Nanobody swaps against a Streptomyces monooxygenase

The target is an antibiotic biosynthesis monooxygenase from an unclassified Streptomyces. The site combines a helical stretch, rich in charged and nonpolar side chains, with neighbouring strands and loops.

Target sequence: MIIERATFRIRAGEDDAFQGSFREAVRVISDADGLRSVRLARGVEHPGTYLALLEWDSVDDHMRFRSSEYFETWAGLLRPHYAAAPDAEHYAVVVETHPSERHDA

Starting nanobody (VHH) sequence: QVQLQESGGGLVQTGGSLRLSCKASGRTSSIYFNAWSRQAPGKQREFVASILKSDGGAYYSGSVKGRFTVSRDNAKETVYLQMNDLKPEDSAVYYCAAAILNPGDYYDDDFDYWGRGTQVTVSS

The predicted pose of the binder on its target:
């Protein structure tokens, strides 16, 4: 399990447009082999900054998408909104737990 | 710090075959995948094929799928493009490219390294 972490800095006034473009971009990547999930979060301290977390089976799966003809559509939907080049890296999951259950009785 | 040199281009008749080679030198251990792109005069550069270094997984554009095969000899640091059933619309300068794990490039439509290109001309 690999986490792709991407940080976006978005042009002032383009937050709604970026979020809409991101939803459309998800449709482009959603069928990529090895993609498990996509999450986009907006910064609380810095609302012009966004964090995307994509879970992949492997770095190879992400790079296979990156090397595909579909990549330009994905990147092209997002690129118009950038205030600066995105920063992204891969992280291997080494500890993972799930909440078992709330005990509210 | 990676240099790429294409070879094997030339003139071929419609229906013919060519095999392109791309020799990598320098810090080749950093390469994650290789790609072939092509550009005809007055046209935009277009993706042709790619290959992952680790497992040889390949991807092809729709216009070449079934006719072209990309392969890699890891020991020689050489990537090949076998082009079969060539058509006049395949005429272009073919560029070899290489990508590394580069945080700045995962959201850009470019590659880290490019060769100088080799001309393929398919006559009718």

Every effect described here rests on a computed assessment of a modelled interface, so neither structures nor outcomes are measured. Numbering is sequential along each chain and follows no antibody scheme. Each candidate makes swaps in the working design, the best binder predicted so far.

At the start, the binder's CDR1 and CDR2 lie along the target from V59 to Y70, while CDR3 meets target R66 and reaches the strands.

The first candidate, Y32N/D108S, is predicted to bind far worse than the starting design. Binder Y32 in CDR1 rests against target V59, D60 and M63 and hydrogen bonds to D60, while binder D108 in CDR3 makes a backbone hydrogen bond to target R66. The candidate has no reliable pose. Losing the aromatic ring may be costly, but the two swaps cannot be separated.

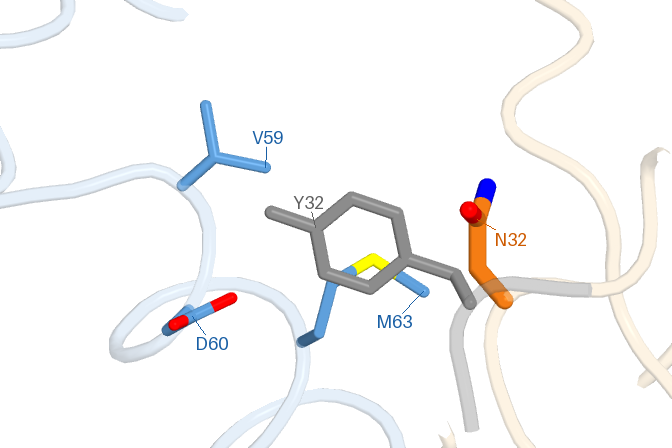
Y32N beside target V59, D60 and M63, with the old side chain gray, the new one orange and target residues blue. Dashes in these pictures mark polar contacts in a single prediction; a bond that most other predictions lack is treated as absent in the text.

D108I alone is expected to give a weaker binder. The old bond to target R66 uses the backbone, which isoleucine also has, and the new placement is uncertain, so the contacts do not explain the drop.

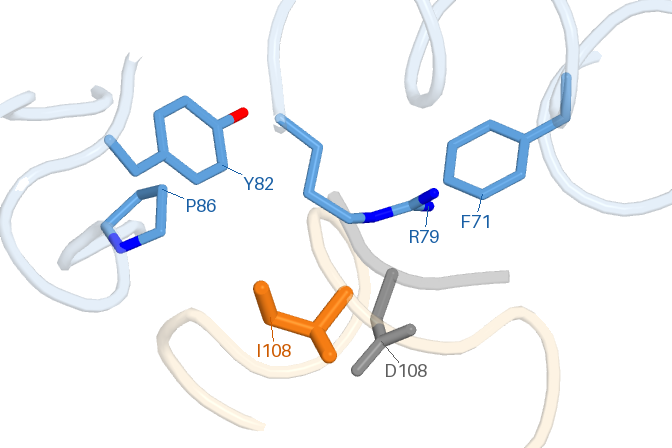
D108I with target F71, R79, Y82 and P86.

P103S in CDR3 is predicted to improve binding. The proline lies against target E89, whereas serine lies against A88, and binder F111 gains contact with target R66. Removing proline's backbone constraint may let the loop settle more comfortably. This candidate becomes the working design.

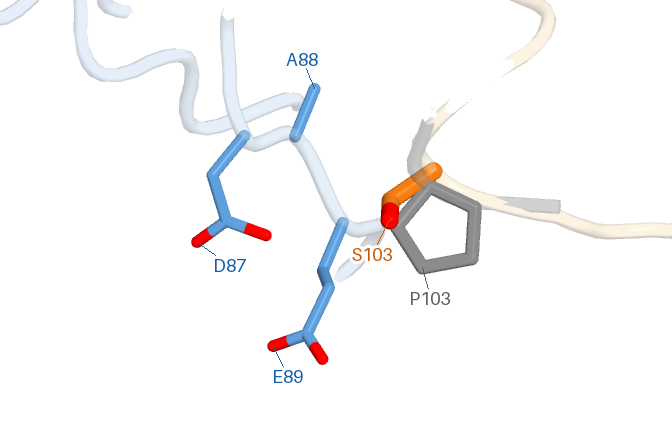
P103S with target D87, A88 and E89.

D108I, now on top of P103S, is predicted to destabilize the complex greatly. The aspartate again bonds to target R66 through its backbone, and the candidate cannot be placed with confidence, leaving the cause unclear.

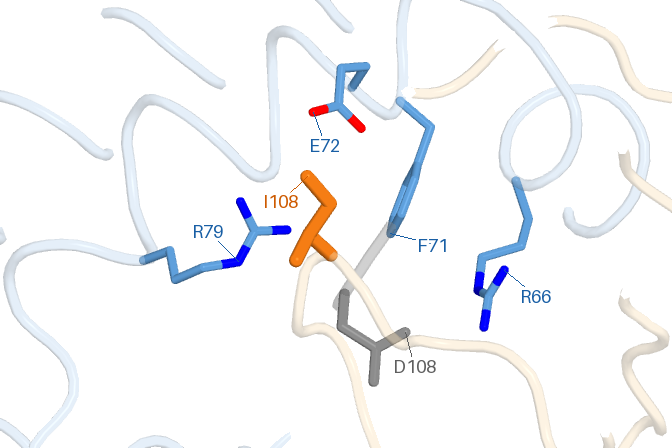
D108I with target R66, F71, E72 and R79.

L52R/D55S/D108I is a much poorer predicted binder. In CDR2, binder L52 touches target D60, M63 and R64, and binder D55 forms a salt bridge with R64. The swaps remove that pairing and add a positive charge near the target arginine, which could be unfavorable. However, there is no dependable pose, and D108I is already damaging by itself in this background.

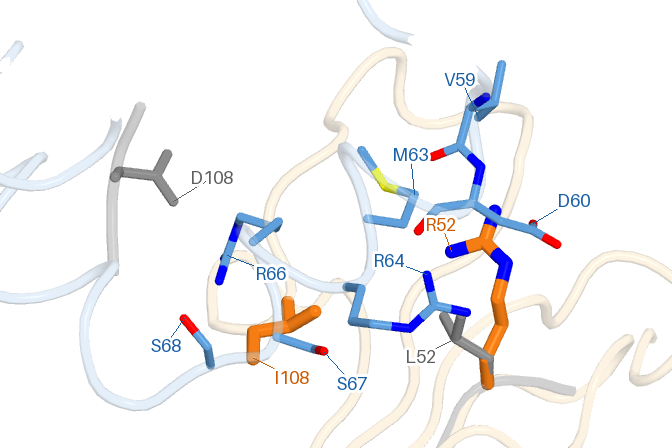
L52R and D108I laid onto the earlier design's pose, with target D60, M63, R64 and R66.

Y32R/Y106I/F111I is predicted to impair binding severely. It removes aromatic rings from binder Y32, over target V59, D60 and M63; from binder Y106, against target H62, M63, A88 and H90; and from binder F111, beside target R66. Lost packing is a plausible cause, though the new arrangement is uncertain and no single swap can be blamed.

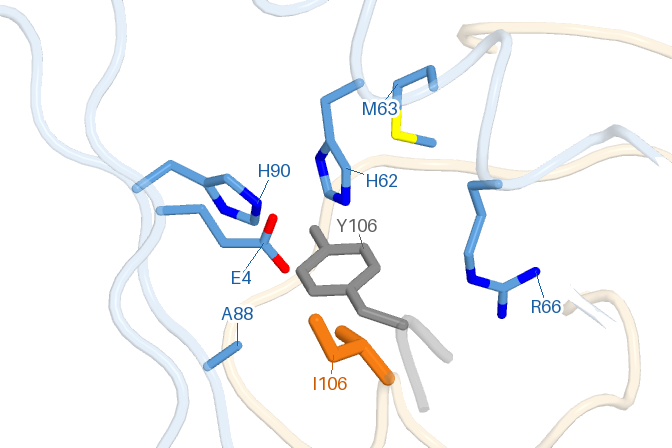
Y106I with target H62, M63, A88 and H90.

With Y106R alone, the nanobody is predicted to bind worse. Tyrosine offers a broad, flat surface between the target's helical H62 and M63 and its strand residues A88 and H90. A flexible, charged arginine probably fills that space less well, although no trustworthy pose shows where it goes.

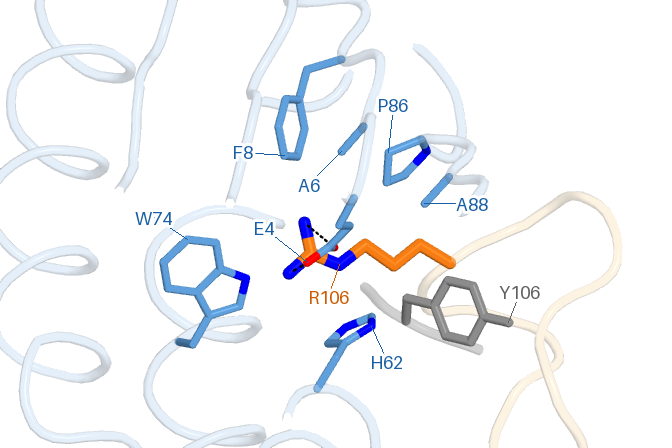
Y106R with target E4, F8, H62, W74 and A88.

Y107V is expected to be a far weaker binder. Binder Y107 hydrogen bonds to target E4 and sits among A6, F8, W74, L78, P86 and A88, a largely nonpolar pocket. Valine's placement is unresolved, but it lacks the hydroxyl and is presumably too short to fill the pocket.

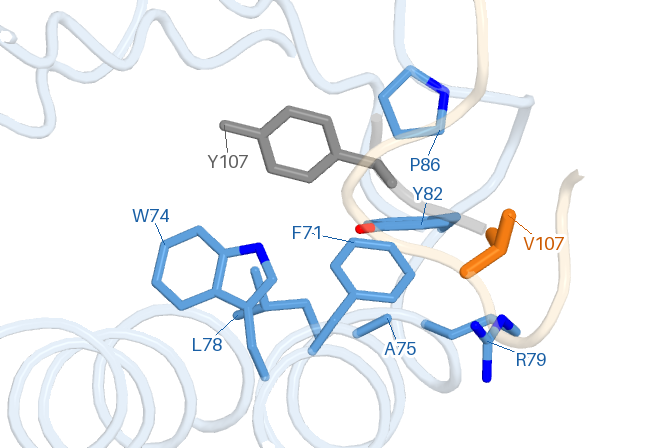
Y107V laid onto the earlier design's pose, with target F71, W74, L78 and P86.

L52Y/D109Y/D110T is predicted to bind much worse. Beforehand, binder L52 lies on target D60, M63 and R64, binder D109 only grazes target F71 and R79, and the backbone of binder D110 bonds to target R66. The added rings might crowd the interface, but without a credible pose or separate swaps this is conjecture.

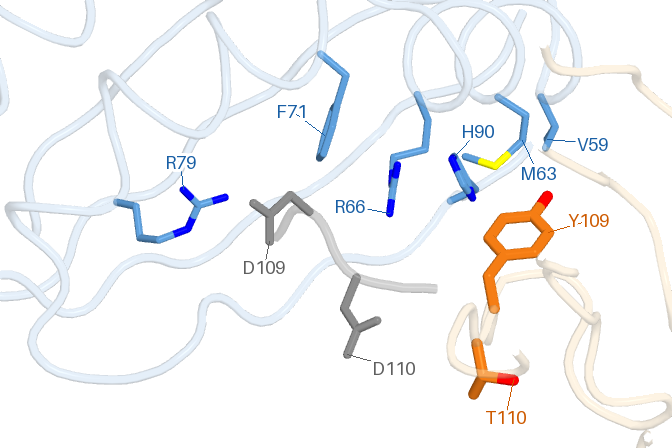
D109Y and D110T laid onto the earlier design's pose, with target R66, F71 and R79.

L52M/G57S/F111Y is predicted to stabilize the complex. Binder M52 keeps leucine's contacts with target D60, M63 and R64. Binder S57 brushes R64, where glycine has no steady partner, and binder Y111 touches target R66 more lightly than phenylalanine does. Elsewhere, binder L101 gains target H90, binder F47 loses target S68, and the hydrogen bonds from binder Y32 and D105 to target D60 and R66 disappear. These mixed changes do not clearly explain the gain. All three swaps join P103S in the working design.

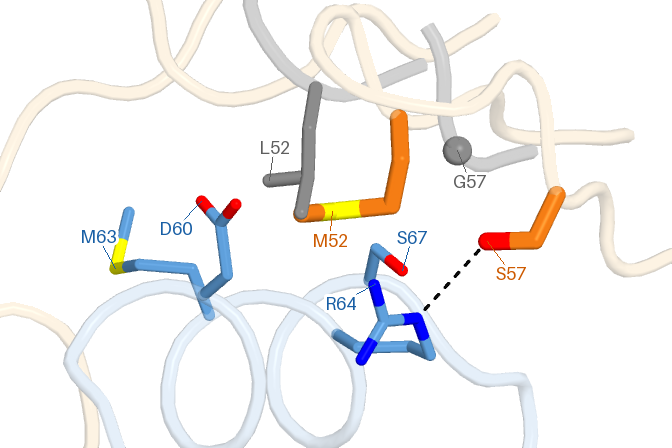
L52M and G57S with target D60, M63, R64 and S67.

S54T/Y59E in CDR2 is a poorer predicted binder. Binder T54 keeps serine's hydrogen bond to target D60 and adds packing there, and binder Y32 also regains bonding to D60. Binder E59, however, touches only target S68, whereas tyrosine covers R64 as well. Losing the ring against that arginine may outweigh the gains, though neither swap is tested alone.

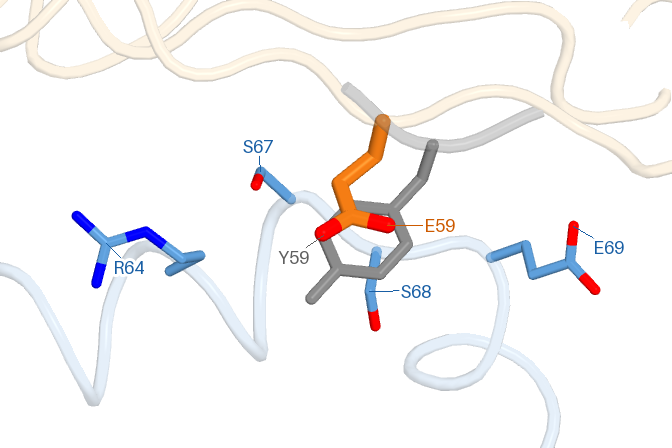
Y59E with target R64, S67, S68 and E69.

A99I/N102S/D108N is predicted to impair binding. Binder positions 99 and 102 have at most glancing contacts before and after. In the current working design, binder D108 forms a salt bridge with target R79, which neutral asparagine trades for a backbone bond to R66. Binder L101 also loses target V59 and M63. These losses may explain the result, despite added contacts from binder Y106 and Y107.

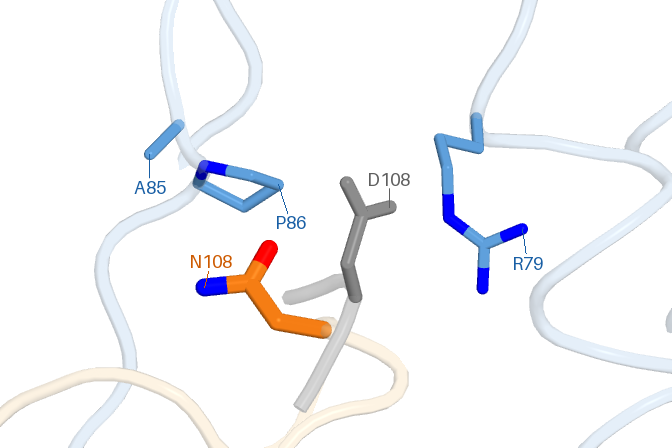
D108N with target R79, A85 and P86.

D108I/D110W is expected to be a stronger binder. Binder I108 gives up the salt bridge but bonds to target R79 through its backbone and nestles against R79, Y82, A85 and P86. Binder W110 keeps the backbone bond to target R66, removes a negative charge near E72, and covers F71, E72 and A75. Binder Y106 and Y107 gain hydrogen bonds to target H90 and E4, respectively. Broader packing and less repulsion probably both help. Since D108I alone fares poorly earlier, its fit seems to depend on W110, the intervening swaps, or both. The pair enters the working design.

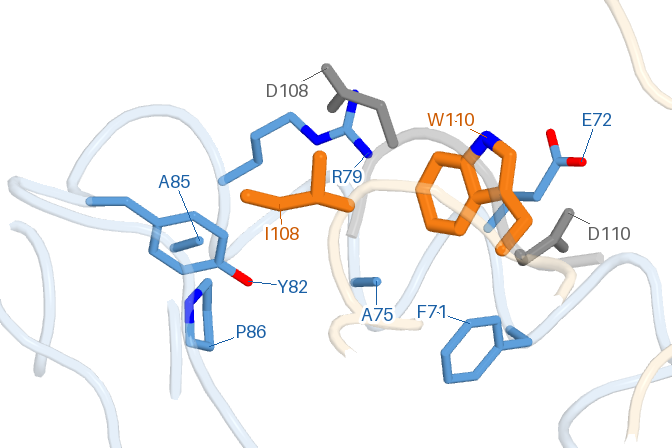
D110W and D108I with target F71, E72, A75, R79, Y82 and P86.

N102S/D105F is predicted to leave binding about the same. Binder position 102 stays at the fringe of the interface, and binder F105 finds no steady partner where aspartate skims target A85 and P86. Binder S103 gains a backbone bond with target A88, perhaps offsetting the bond binder Y107 loses to target W74. Neither swap is kept.

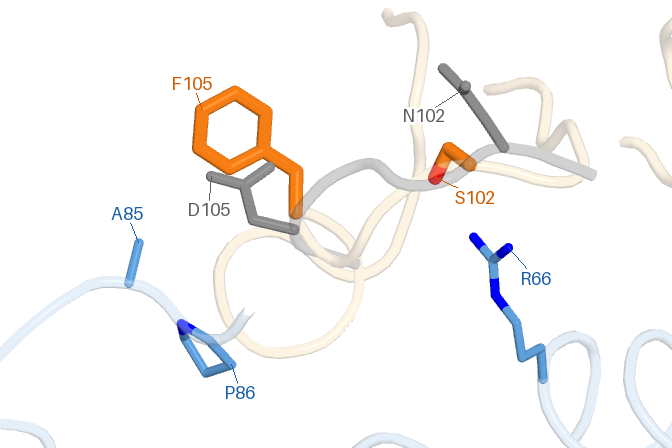
N102S and D105F with target R66, A85 and P86.

L101V/D105S/Y111W is predicted to destabilize the complex markedly. Binder L101 spans target V59 and H90, while binder D105 and Y111 make only faint contacts. Valine may be too short or tryptophan too bulky, but the pose is too uncertain to tell.

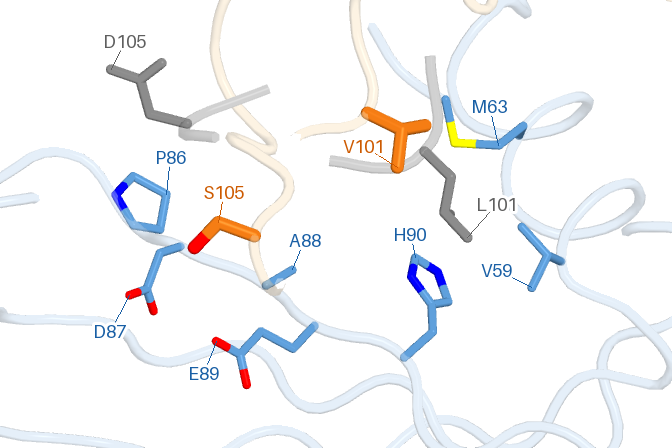
L101V and D105S with target V59, M63, P86 and H90.

Y111L is predicted to bind far worse. Binder Y111 only brushes target R66 and E72, and leucine still brushes R66. The larger changes lie elsewhere: binder S57 loses a hydrogen bond to target R64, and binder Y106 loses its bond and packing with target H90. The ring at 111 may therefore support the shape of CDR3.

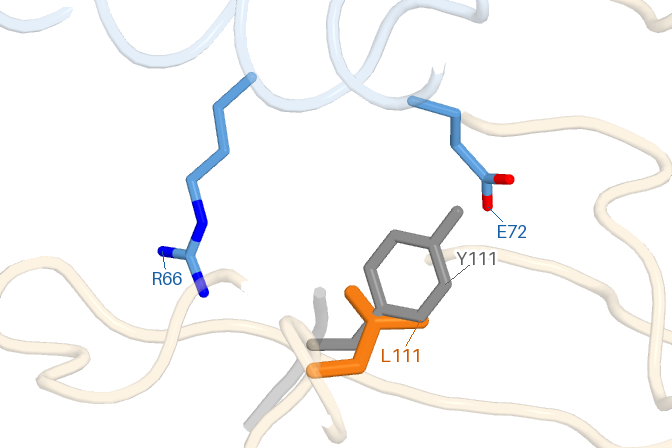
Y111L with target R66 and E72.

The best design overall is the D108I/D110W candidate, which carries L52M/G57S/P103S/D108I/D110W/F111Y. It has a confidently modelled interface and is predicted to bind far better than the start.

Final sequence: QVQLQESGGGLVQTGGSLRLSCKASGRTSSIYFNAWSRQAPGKQREFVASIMKSDGSAYYSGSVKGRFTVSRDNAKETVYLQMNDLKPEDSAVYYCAAAILNSGDYYIDWYDYWGRGTQVTVSS

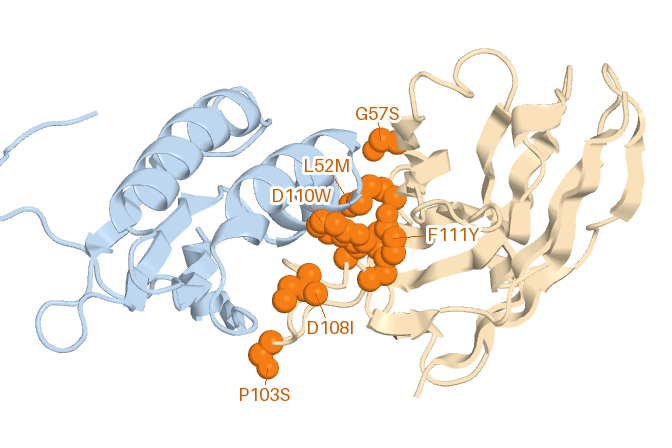
The final complex, with the target pale blue, the binder pale orange and side chains that differ from the start as orange spheres.

The predictions favor an aromatic CDR3 against this target. Binder Y107 fills the pocket around target F8 and W74, and binder Y106 lies between target H62 and H90, both also hydrogen bonding to target E4. Binder I108 and W110 are favored as a pair, laying nonpolar surface over target F71, A75, Y82 and P86. Target R66 is held by the backbones of binder I100 and W110 and a salt bridge from binder D112. Serine is preferred to proline at binder 103, and phenylalanine or tyrosine suits 111.

Along target V59 to S68, the favored binder keeps rings at 32, 33 and 59, a nonpolar chain at 52, a hydroxyl at 54 for target D60, and an acid at 55 and serine at 57 for target R64. The predictions argue against non-aromatic replacements at binder 106, 107 or 111, and against isoleucine at 108 without its accompanying swaps.